Engineer: The target is an SGNH hydrolase-type esterase, and the starting design is a 79-residue minibinder.

Target: MKIVCLGDSLTYGFGVSRSNSWTNIVNKETRLEIVNKGINGDTTSGMLVRFNEDVVKNSPDIVFIMGGTNDFIAGAGNEVINSNIMAMVHQSYSKNIIPIIGIPLKPDIPNIREDWSCFTDFNIVSQKLESYSYWIKKFCMTFNTNFVDFYSEYNKNMELEGYKKLYFDGLHPTKEGHRIMADIFINSINKYIEEL

Starting design: SREALKKAFSDQLMGVLERLAEATPDDDPDGLKEVLFMAMDVAERTDSEELYDRVADLMNEVFQRALAAAAAAEAEDDN

Structure prediction before any mutation:
């Protein structure tokens, strides 16, 4: 079974070597063939523009679509992200590709790099991501589309002993963070693959 | 050759980052974070997969040192 992962730096695996990225971990530890189409800094608009080239032309069984963090950092409203996600889901179905939507990780606001927080209010970014997570869950329920909830699941262990091992800079996962993402992805996908 | 020049440049960048990391004391968490962010900037800008992987490994090592330095500084304040 072939999965194309379309996304940004969280999909690209920025911050870890390719062998330690969550997509590569999934590829090694499961029977899934993972094609990584993450681009650092990409937005859902950028993902939509390249959807045909990076997804459709690869002929996958499943496309994993995860974006929106960079859109919100750039000041976009939720309606822009929501519309782009709906368009990519529609294109997936029209090409007989099963879409699965990733809900991005929650930023670790106290540890955001100062040179970023000077120009972007990450509390607003986090609020928009929370709103987006609720929208995705409602959208998926309505249209019988599956999702992977990194937003809720990734940060459950961040508060352990007040110790923050999961992000370099409040946004990009460490090697340990990538291991956790891989485990969450595998657990979610195994449930959906049983239905396929 | 172009590949030989790219490799030489990558080795020089990696050497600079490694020397900066080595020169930064383990009791200087702010200095270690500065080295981490410099390494991240290199990783973001390189088109060399080999340099990227080496820099990413260094980033993870420097981050662990920064965490340990910060934890040690916090423990001393409690005493």
């Amino acid at each position: 079974m072939k999965i194309v992962c379309l996304g940004d730096s969280l999909t690209y695996g920025f911050g870890v070597s390719r062998s330690n990225s969550w997509t590569n971990i999934v590829n090694k530890e499961t029977r899934l063939e993972i094609v990584n189409k993450g681009i650092n800094g990409d937005t859902t608009s950028g993902m939509l523009v390249r959807f045909n080239e990076d997804v459709v032309k690869n002929s996958p069984d499943i496309v994993f679509i995860m974006g929106g963090t960079n859109d919100f950092i750039a000041g976009a409203g939720n309606e822009v992200i929501n519309s782009n996600i709906m368009a990519m889901v529609h294109q997936s179905y029209s090409k007989n590709i099963i879409p699965i939507i990733g809900i991005p990780l929650k930023p670790d606001i106290p540890n955001i790099r100062e040179d970023w927080s000077c120009f972007t209010d990450f509390n607003i970014v986090s609020q928009k991501l929370e709103s987006y997570s609720y929208w995705i869950k409602k959208f998926c329920m309505t249209f019988n589309t599956n999702f992977v909830d990194f937003y809720s699941e990734y940060n459950k262990n961040m508060e352990l002993e007040g110790y923050k091992k999961l992000y370099f800079d409040g946004l990009h996962p460490t090697k340990e963070g990538h291991r956790i993402m891989a485990d969450i992805f595998i657990n979610s996908i195994n449930k959906y693959i049983e239905e396929l | 050759s172009r590949e030989a020049l790219k490799k030489a440049f990558s080795d020089q960048l990696m050497g600079v980052l490694e020397r900066l990391a080595e020169a930064t004391p383990d009791d200087d968490p702010d200095g270690l974070k500065e080295v981490l962010f410099m390494a991240m900037d290199v990783a973001e800008r390189t088109d060399s997969e080999e340099l990227y992987d080496r820099v990413a490994d260094l980033m993870n090592e420097v981050f662990q040192r920064a965490l340990a330095a910060a934890a040690a500084a916090e423990a001393e304040d409690d005493n």

How does the binder sit?

Analyst: The structures and binding effects here are all computed predictions, not measurements. Binder helix 2 lies against target F14, R113, F168 and D169. Helix 3 runs from target R18, which forms salt bridges with binder E49 and D53, past the target's G13 to S17 loop, to target K165 and F168.

Engineer: Binder N60 hydrogen-bonds to the backbone of target G15 and K175 and touches F168. Tell me if N60L compromises predicted binding.

Analyst: Yes, predicted binding is compromised, and the starting design remains the working design. The candidate cannot be placed reliably, perhaps because leucine's side chain offers no hydrogen bonds to the target backbone.

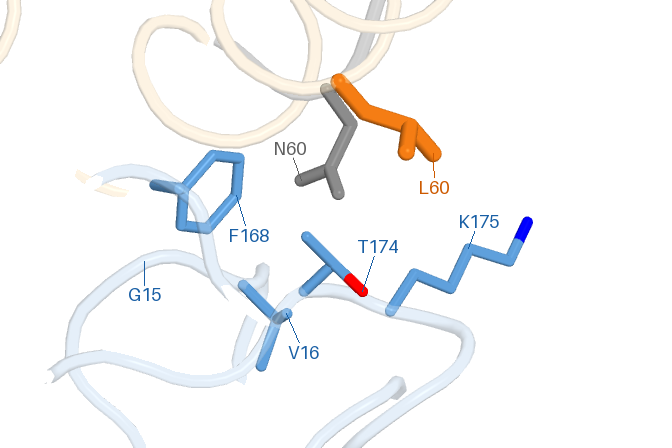
N60L overlaid on the earlier pose near target G15, F168 and K175, with the old side chain gray, the new one orange and target residues blue. Only one of the repeated predictions is pictured each time, with dashes for its possible hydrogen bonds; the discussion ignores those that don't recur across predictions.

Engineer: Binder F63 rests against target K165, Y167, F168 and T174. How does F63H stack up against the working design?

Analyst: Ahead of it in predicted binding, so F63H is carried forward. Histidine still meets target F168 and T174 and adds a hydrogen bond to the K164 backbone, a plausible source of the gain. The binder also shifts: its K33 bonds to the target's F168 backbone, and its E34 pairs with target R113 while nearing the like-charged D115.

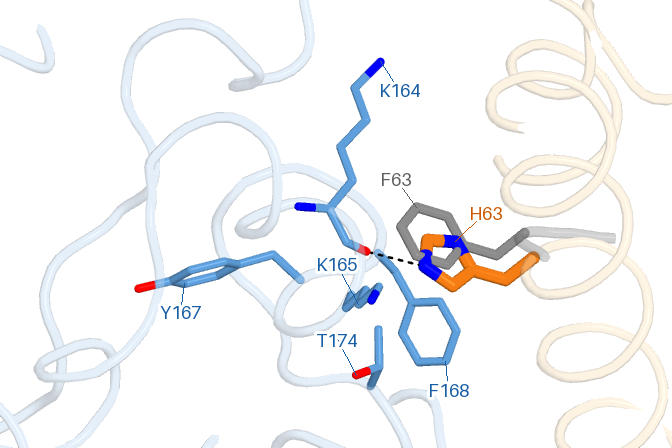
F63H beside target K164, F168 and T174.

Engineer: Binder D57 only grazes target S17 and N20. Is D57T expected to strengthen binding?

Analyst: No, it is predicted to weaken it. Threonine makes no lasting target contact, and binder D53 loses its packing against target R18, so the harm may be indirect.

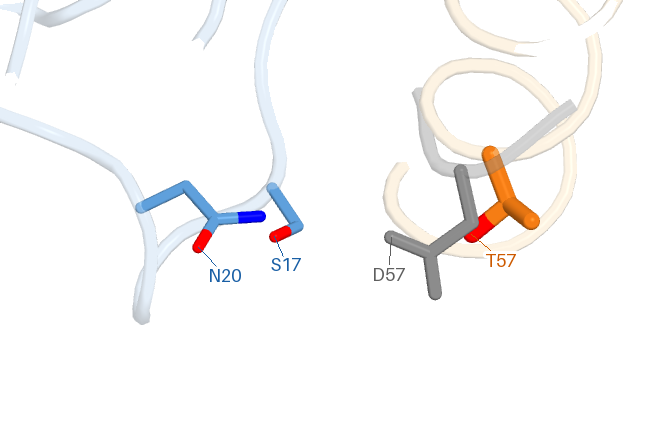
D57T near target S17 and N20.

Engineer: Binder H63 bonds to the target's K164 backbone and touches F168 and T174. Would H63W be expected to bind less well than the working design?

Analyst: No, comparable binding is expected, and histidine stays. Tryptophan keeps those contacts and also leans on target K164. Both rings can donate a hydrogen bond, which seems to matter more than size.

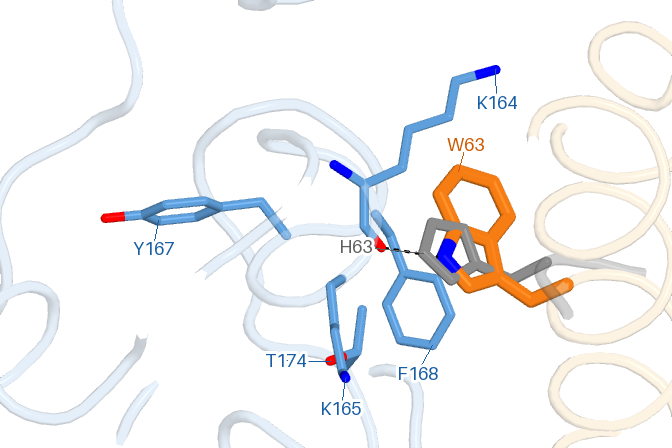
H63W beside target K164, F168 and T174.

Engineer: Binder F37 now lies against target F14, F168 and D169. Claim: F37Y is predicted to make a better binder. Agree or disagree?

Analyst: Disagree; it is predicted to bind worse. Tyrosine reaches target R113 and hydrogen-bonds to D169, and binder D57 and N60 gain hydrogen bonds too. But binder E34 loses its salt bridge to target R113, and binder D41 and Y52 leave target F14. Those losses may outweigh the new bonds.

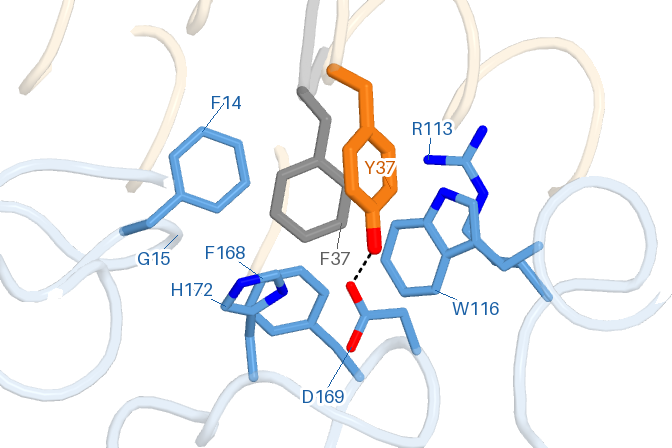
F37Y among target F14, R113, F168 and D169.

Engineer: Binder D53 touches target S17 and R18, holding R18 by a salt bridge and a backbone hydrogen bond. Tell me if D53L compromises modelled binding.

Analyst: Yes, severely, according to the prediction. No dependable bound arrangement emerges, presumably because leucine can supply neither polar interaction.

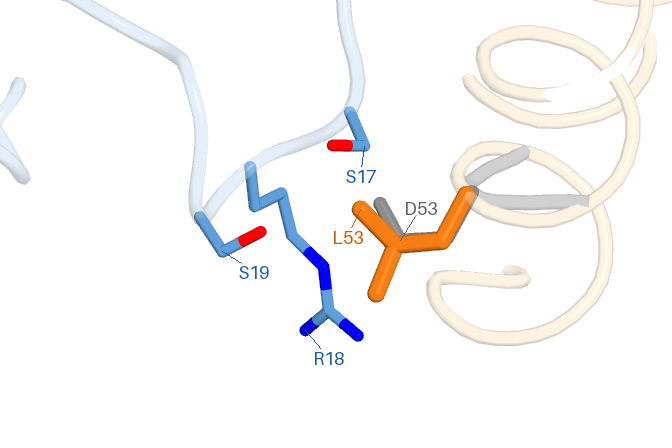
D53L overlaid on the earlier pose beside target S17, R18 and S19.

Engineer: In the working design, binder N60 just rests against target K175. How does N60E stack up?

Analyst: It comes out ahead in computed binding and joins F63H in the working design. Glutamate touches target F168 and K175 and hydrogen-bonds to the K175 backbone. Its longer reach and its negative charge near that lysine may both help.

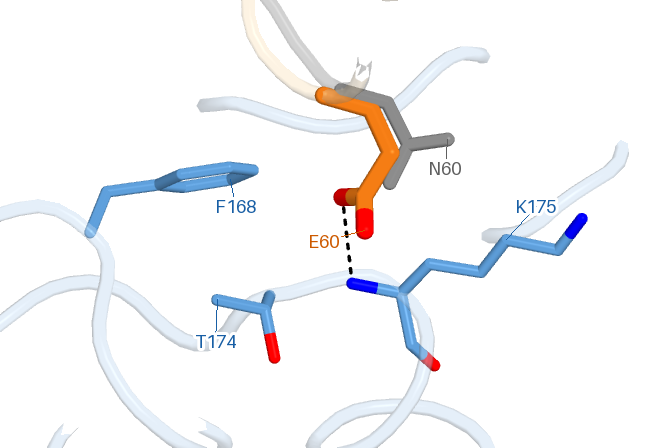
N60E beside target F168, T174 and K175.

Engineer: With E60 in place, binder D53 has the same hold on target S17 and R18. Is D53L expected to strengthen binding in this setting?

Analyst: No, predicted binding is again far weaker, with the binder's position unresolved. The gain at position 60 apparently cannot make up for losing this aspartate.

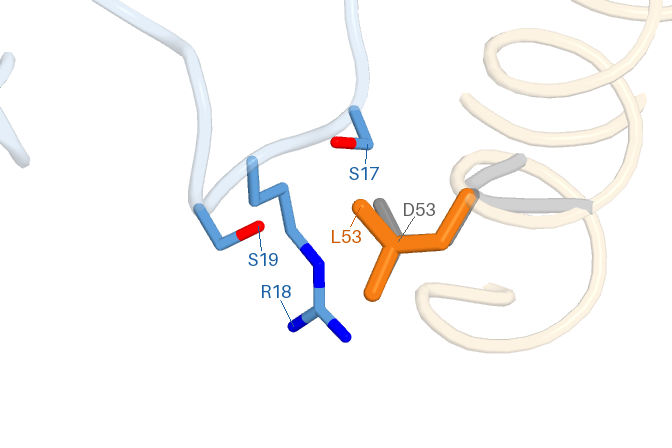
D53L overlaid on the pose of the E60 design, near target S17 and R18.

Engineer: Binder A56 sits against target V16 and S17. Is A56Q expected to give weaker binding?

Analyst: Yes, much weaker binding is predicted, and no convincing fit appears. There is probably no room for glutamine where the helix passes so close to the target loop.

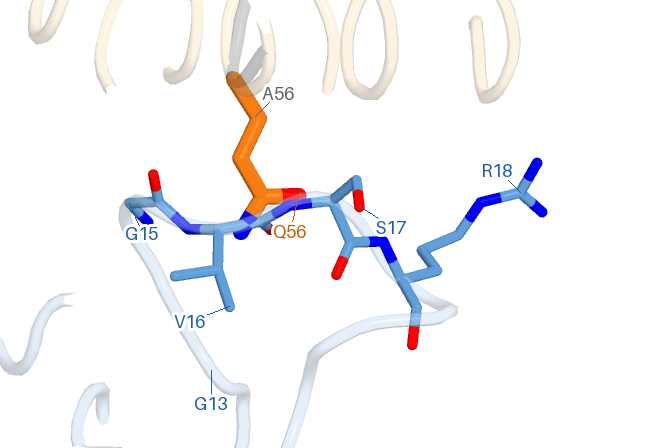
A56Q overlaid on the earlier pose near target G15, V16 and S17.

Engineer: Binder M59 leans on target F168. Claim: the M59R candidate is predicted to bind better than the working design. Agree or disagree?

Analyst: Disagree; it is modelled as far worse, and its placement is uncertain. The likely cost is putting a charge where a nonpolar side chain covers an aromatic ring.

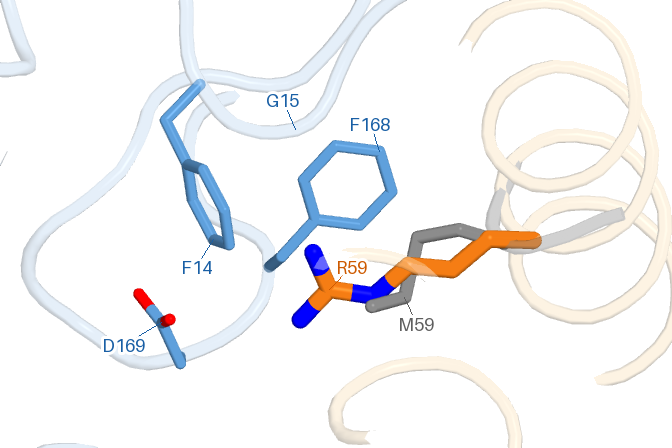
M59R near target F14, G15, F168 and D169.

Engineer: Binder D57 now brushes only target S17. Tell me if D57T compromises computed binding alongside E60.

Analyst: Yes, and this time the predicted loss is large, leaving no trustworthy pose. So faint a contact doesn't explain that. Threonine's branching may unsettle helix 3.

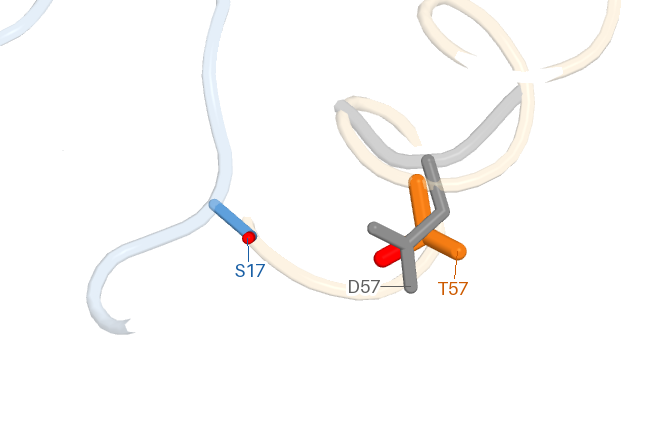
D57T near target S17.

Engineer: Binder E60 touches target F168 and K175 and bonds to the K175 backbone. How does E60K compare with the working design?

Analyst: Far behind it in predicted binding, without a well-defined complex. Lysine cannot accept a hydrogen bond as asparagine and glutamate can, and target K175 may repel it.

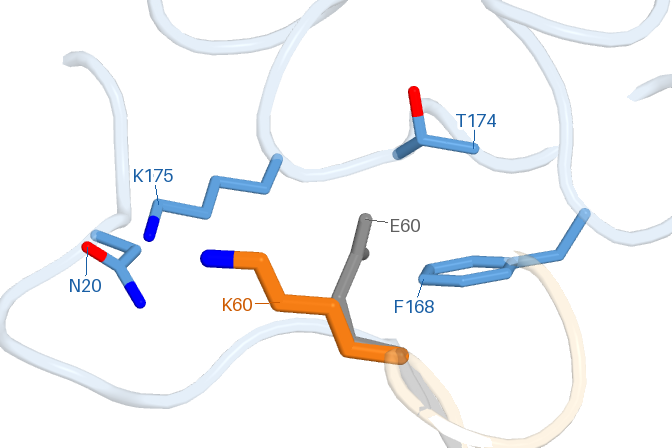
E60K overlaid on the earlier pose near target F168, T174 and K175.

Engineer: Binder F37 now nestles among target F14, F168, D169 and H172. Is F37D likely to strengthen predicted binding?

Analyst: No, it is expected to weaken it greatly, and the new contacts are uncertain. Aspartate probably leaves this aromatic patch unfilled while bringing a like charge toward target D169.

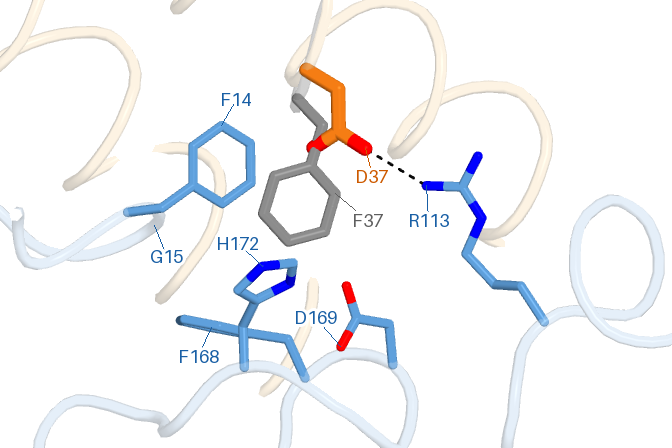
F37D among target F14, F168, D169 and H172.

Engineer: Binder H63 still bonds to the target's K164 backbone and meets F168 and T174. Would H63V be expected to bind less well?

Analyst: Yes, weaker binding is predicted. Valine keeps only target F168, which binder E60 stops touching, although binder Y52 gains contact with target V16. Like phenylalanine, valine has no side-chain donor, which supports a role for the hydrogen bond.

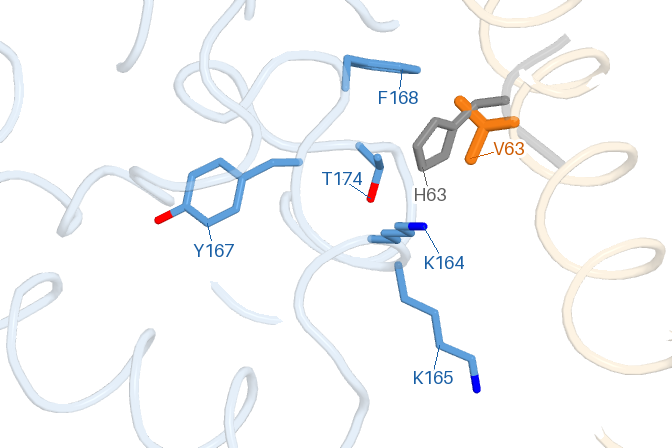
H63V near target K164, F168 and T174.

Engineer: Back to binder F37, among target F14, F168, D169 and H172. Claim: F37R is predicted to bind better. Agree or disagree?

Analyst: Disagree; computed binding is far worse, and the candidate finds no clear seat. Arginine could in principle pair with target D169, but this patch seems to prefer a plain nonpolar ring to either charge or an added hydroxyl.

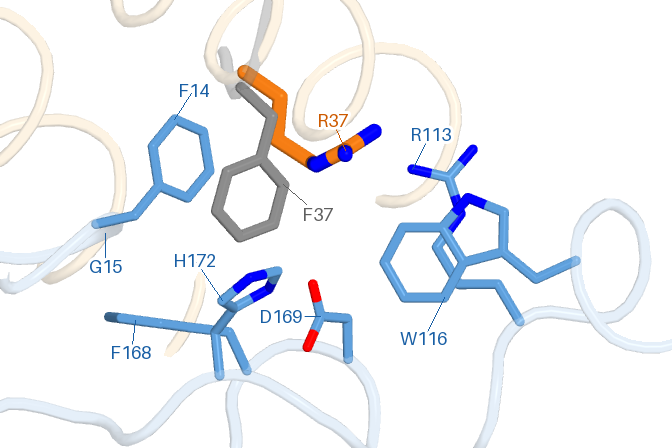
F37R among target F14, R113, F168 and D169.

Engineer: Binder E50 only skims target R18. Tell me if E50D compromises modelled binding.

Analyst: No, predicted binding is intact but about the same, so E50 stays. Aspartate forms a salt bridge with target R18, which may add little because binder E49 and D53 already engage that arginine.

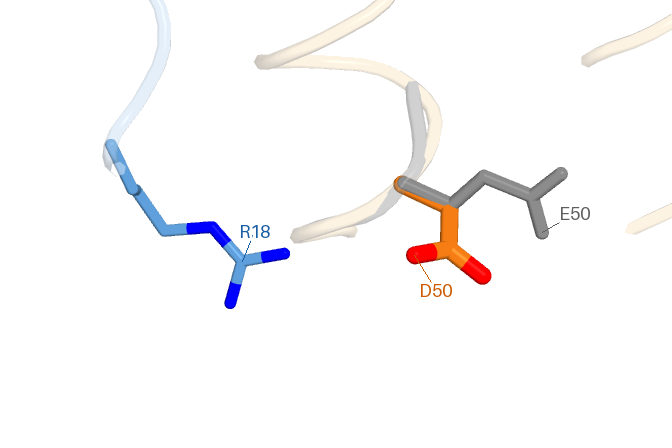
E50D beside target R18.

Engineer: Binder E44 now rests on target Y12. How does E44I stack up against the working design?

Analyst: Ahead of it in modelled binding, and the substitution is kept. Isoleucine contacts both Y12 and F14 of the target, whose rings likely suit a hydrocarbon neighbour better than a carboxylate.

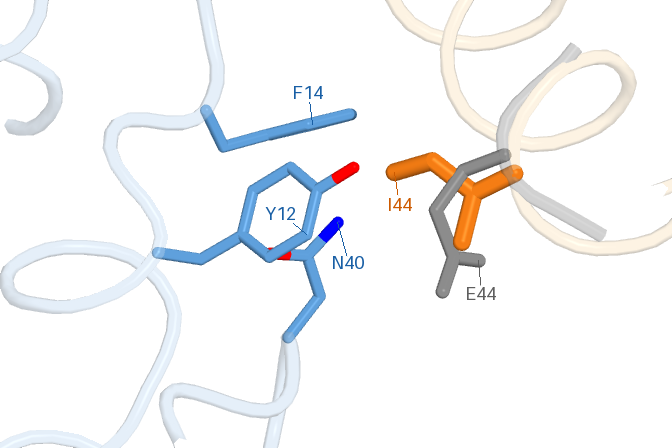
E44I near target Y12, F14 and N40.

Engineer: Binder T46 has no persistent contact with the target. Is T46I expected to strengthen binding?

Analyst: Yes, stronger binding is predicted, so it is kept. Isoleucine makes no steady target contact either, though binder D41 now meets target F14. Direct contacts don't explain the gain; helix 2 may simply sit better.

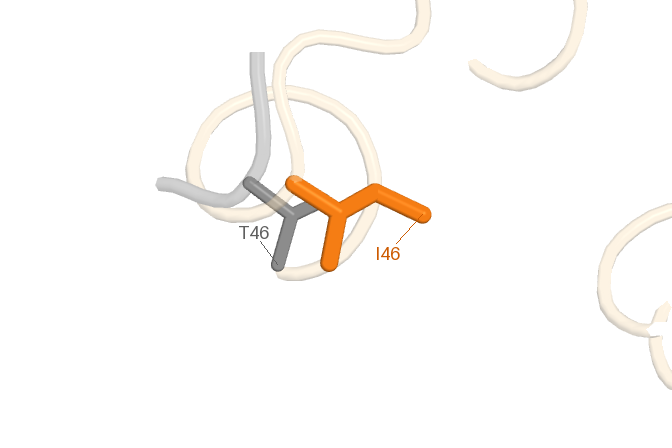
T46I, with no target residue close enough to be drawn.

Engineer: Which candidate ranks best overall?

Analyst: The one carrying E44I, T46I, N60E and F63H. It is predicted to bind far better than the starting design, with a confidently modelled interface.

Final design: SREALKKAFSDQLMGVLERLAEATPDDDPDGLKEVLFMAMDVAIRIDSEELYDRVADLMEEVHQRALAAAAAAEAEDDN

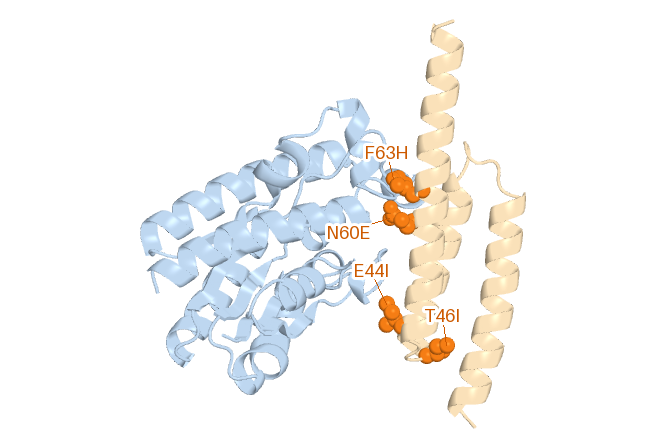
The whole final complex, with the target pale blue, the binder pale orange and the side chains that differ from the start as orange spheres.

Engineer: What does this target want from a binder?

Analyst: The predictions favor nonpolar side chains against the target's Y12, F14 and F168, supplied by binder F37, I44 and M59. Around these they favor specific polar partners: binder D53 for target R18, binder E60 for target K175, and a hydrogen-bonding ring, histidine or tryptophan, at binder position 63 for the target's K164 backbone. They also favor a small residue at binder position 56 and, for less clear reasons, binder I46 and D57. Binder M40, E49 and Y52 sit in the interface too, though no candidate tests them.

They disfavor a charge or hydroxyl at binder position 37, leucine at 53, extra bulk at 56, threonine at 57, arginine at 59, leucine or lysine at 60, and valine at 63. An added hydrogen bond or salt bridge does not ensure better predicted binding, particularly when other contacts are lost or the partner is already engaged.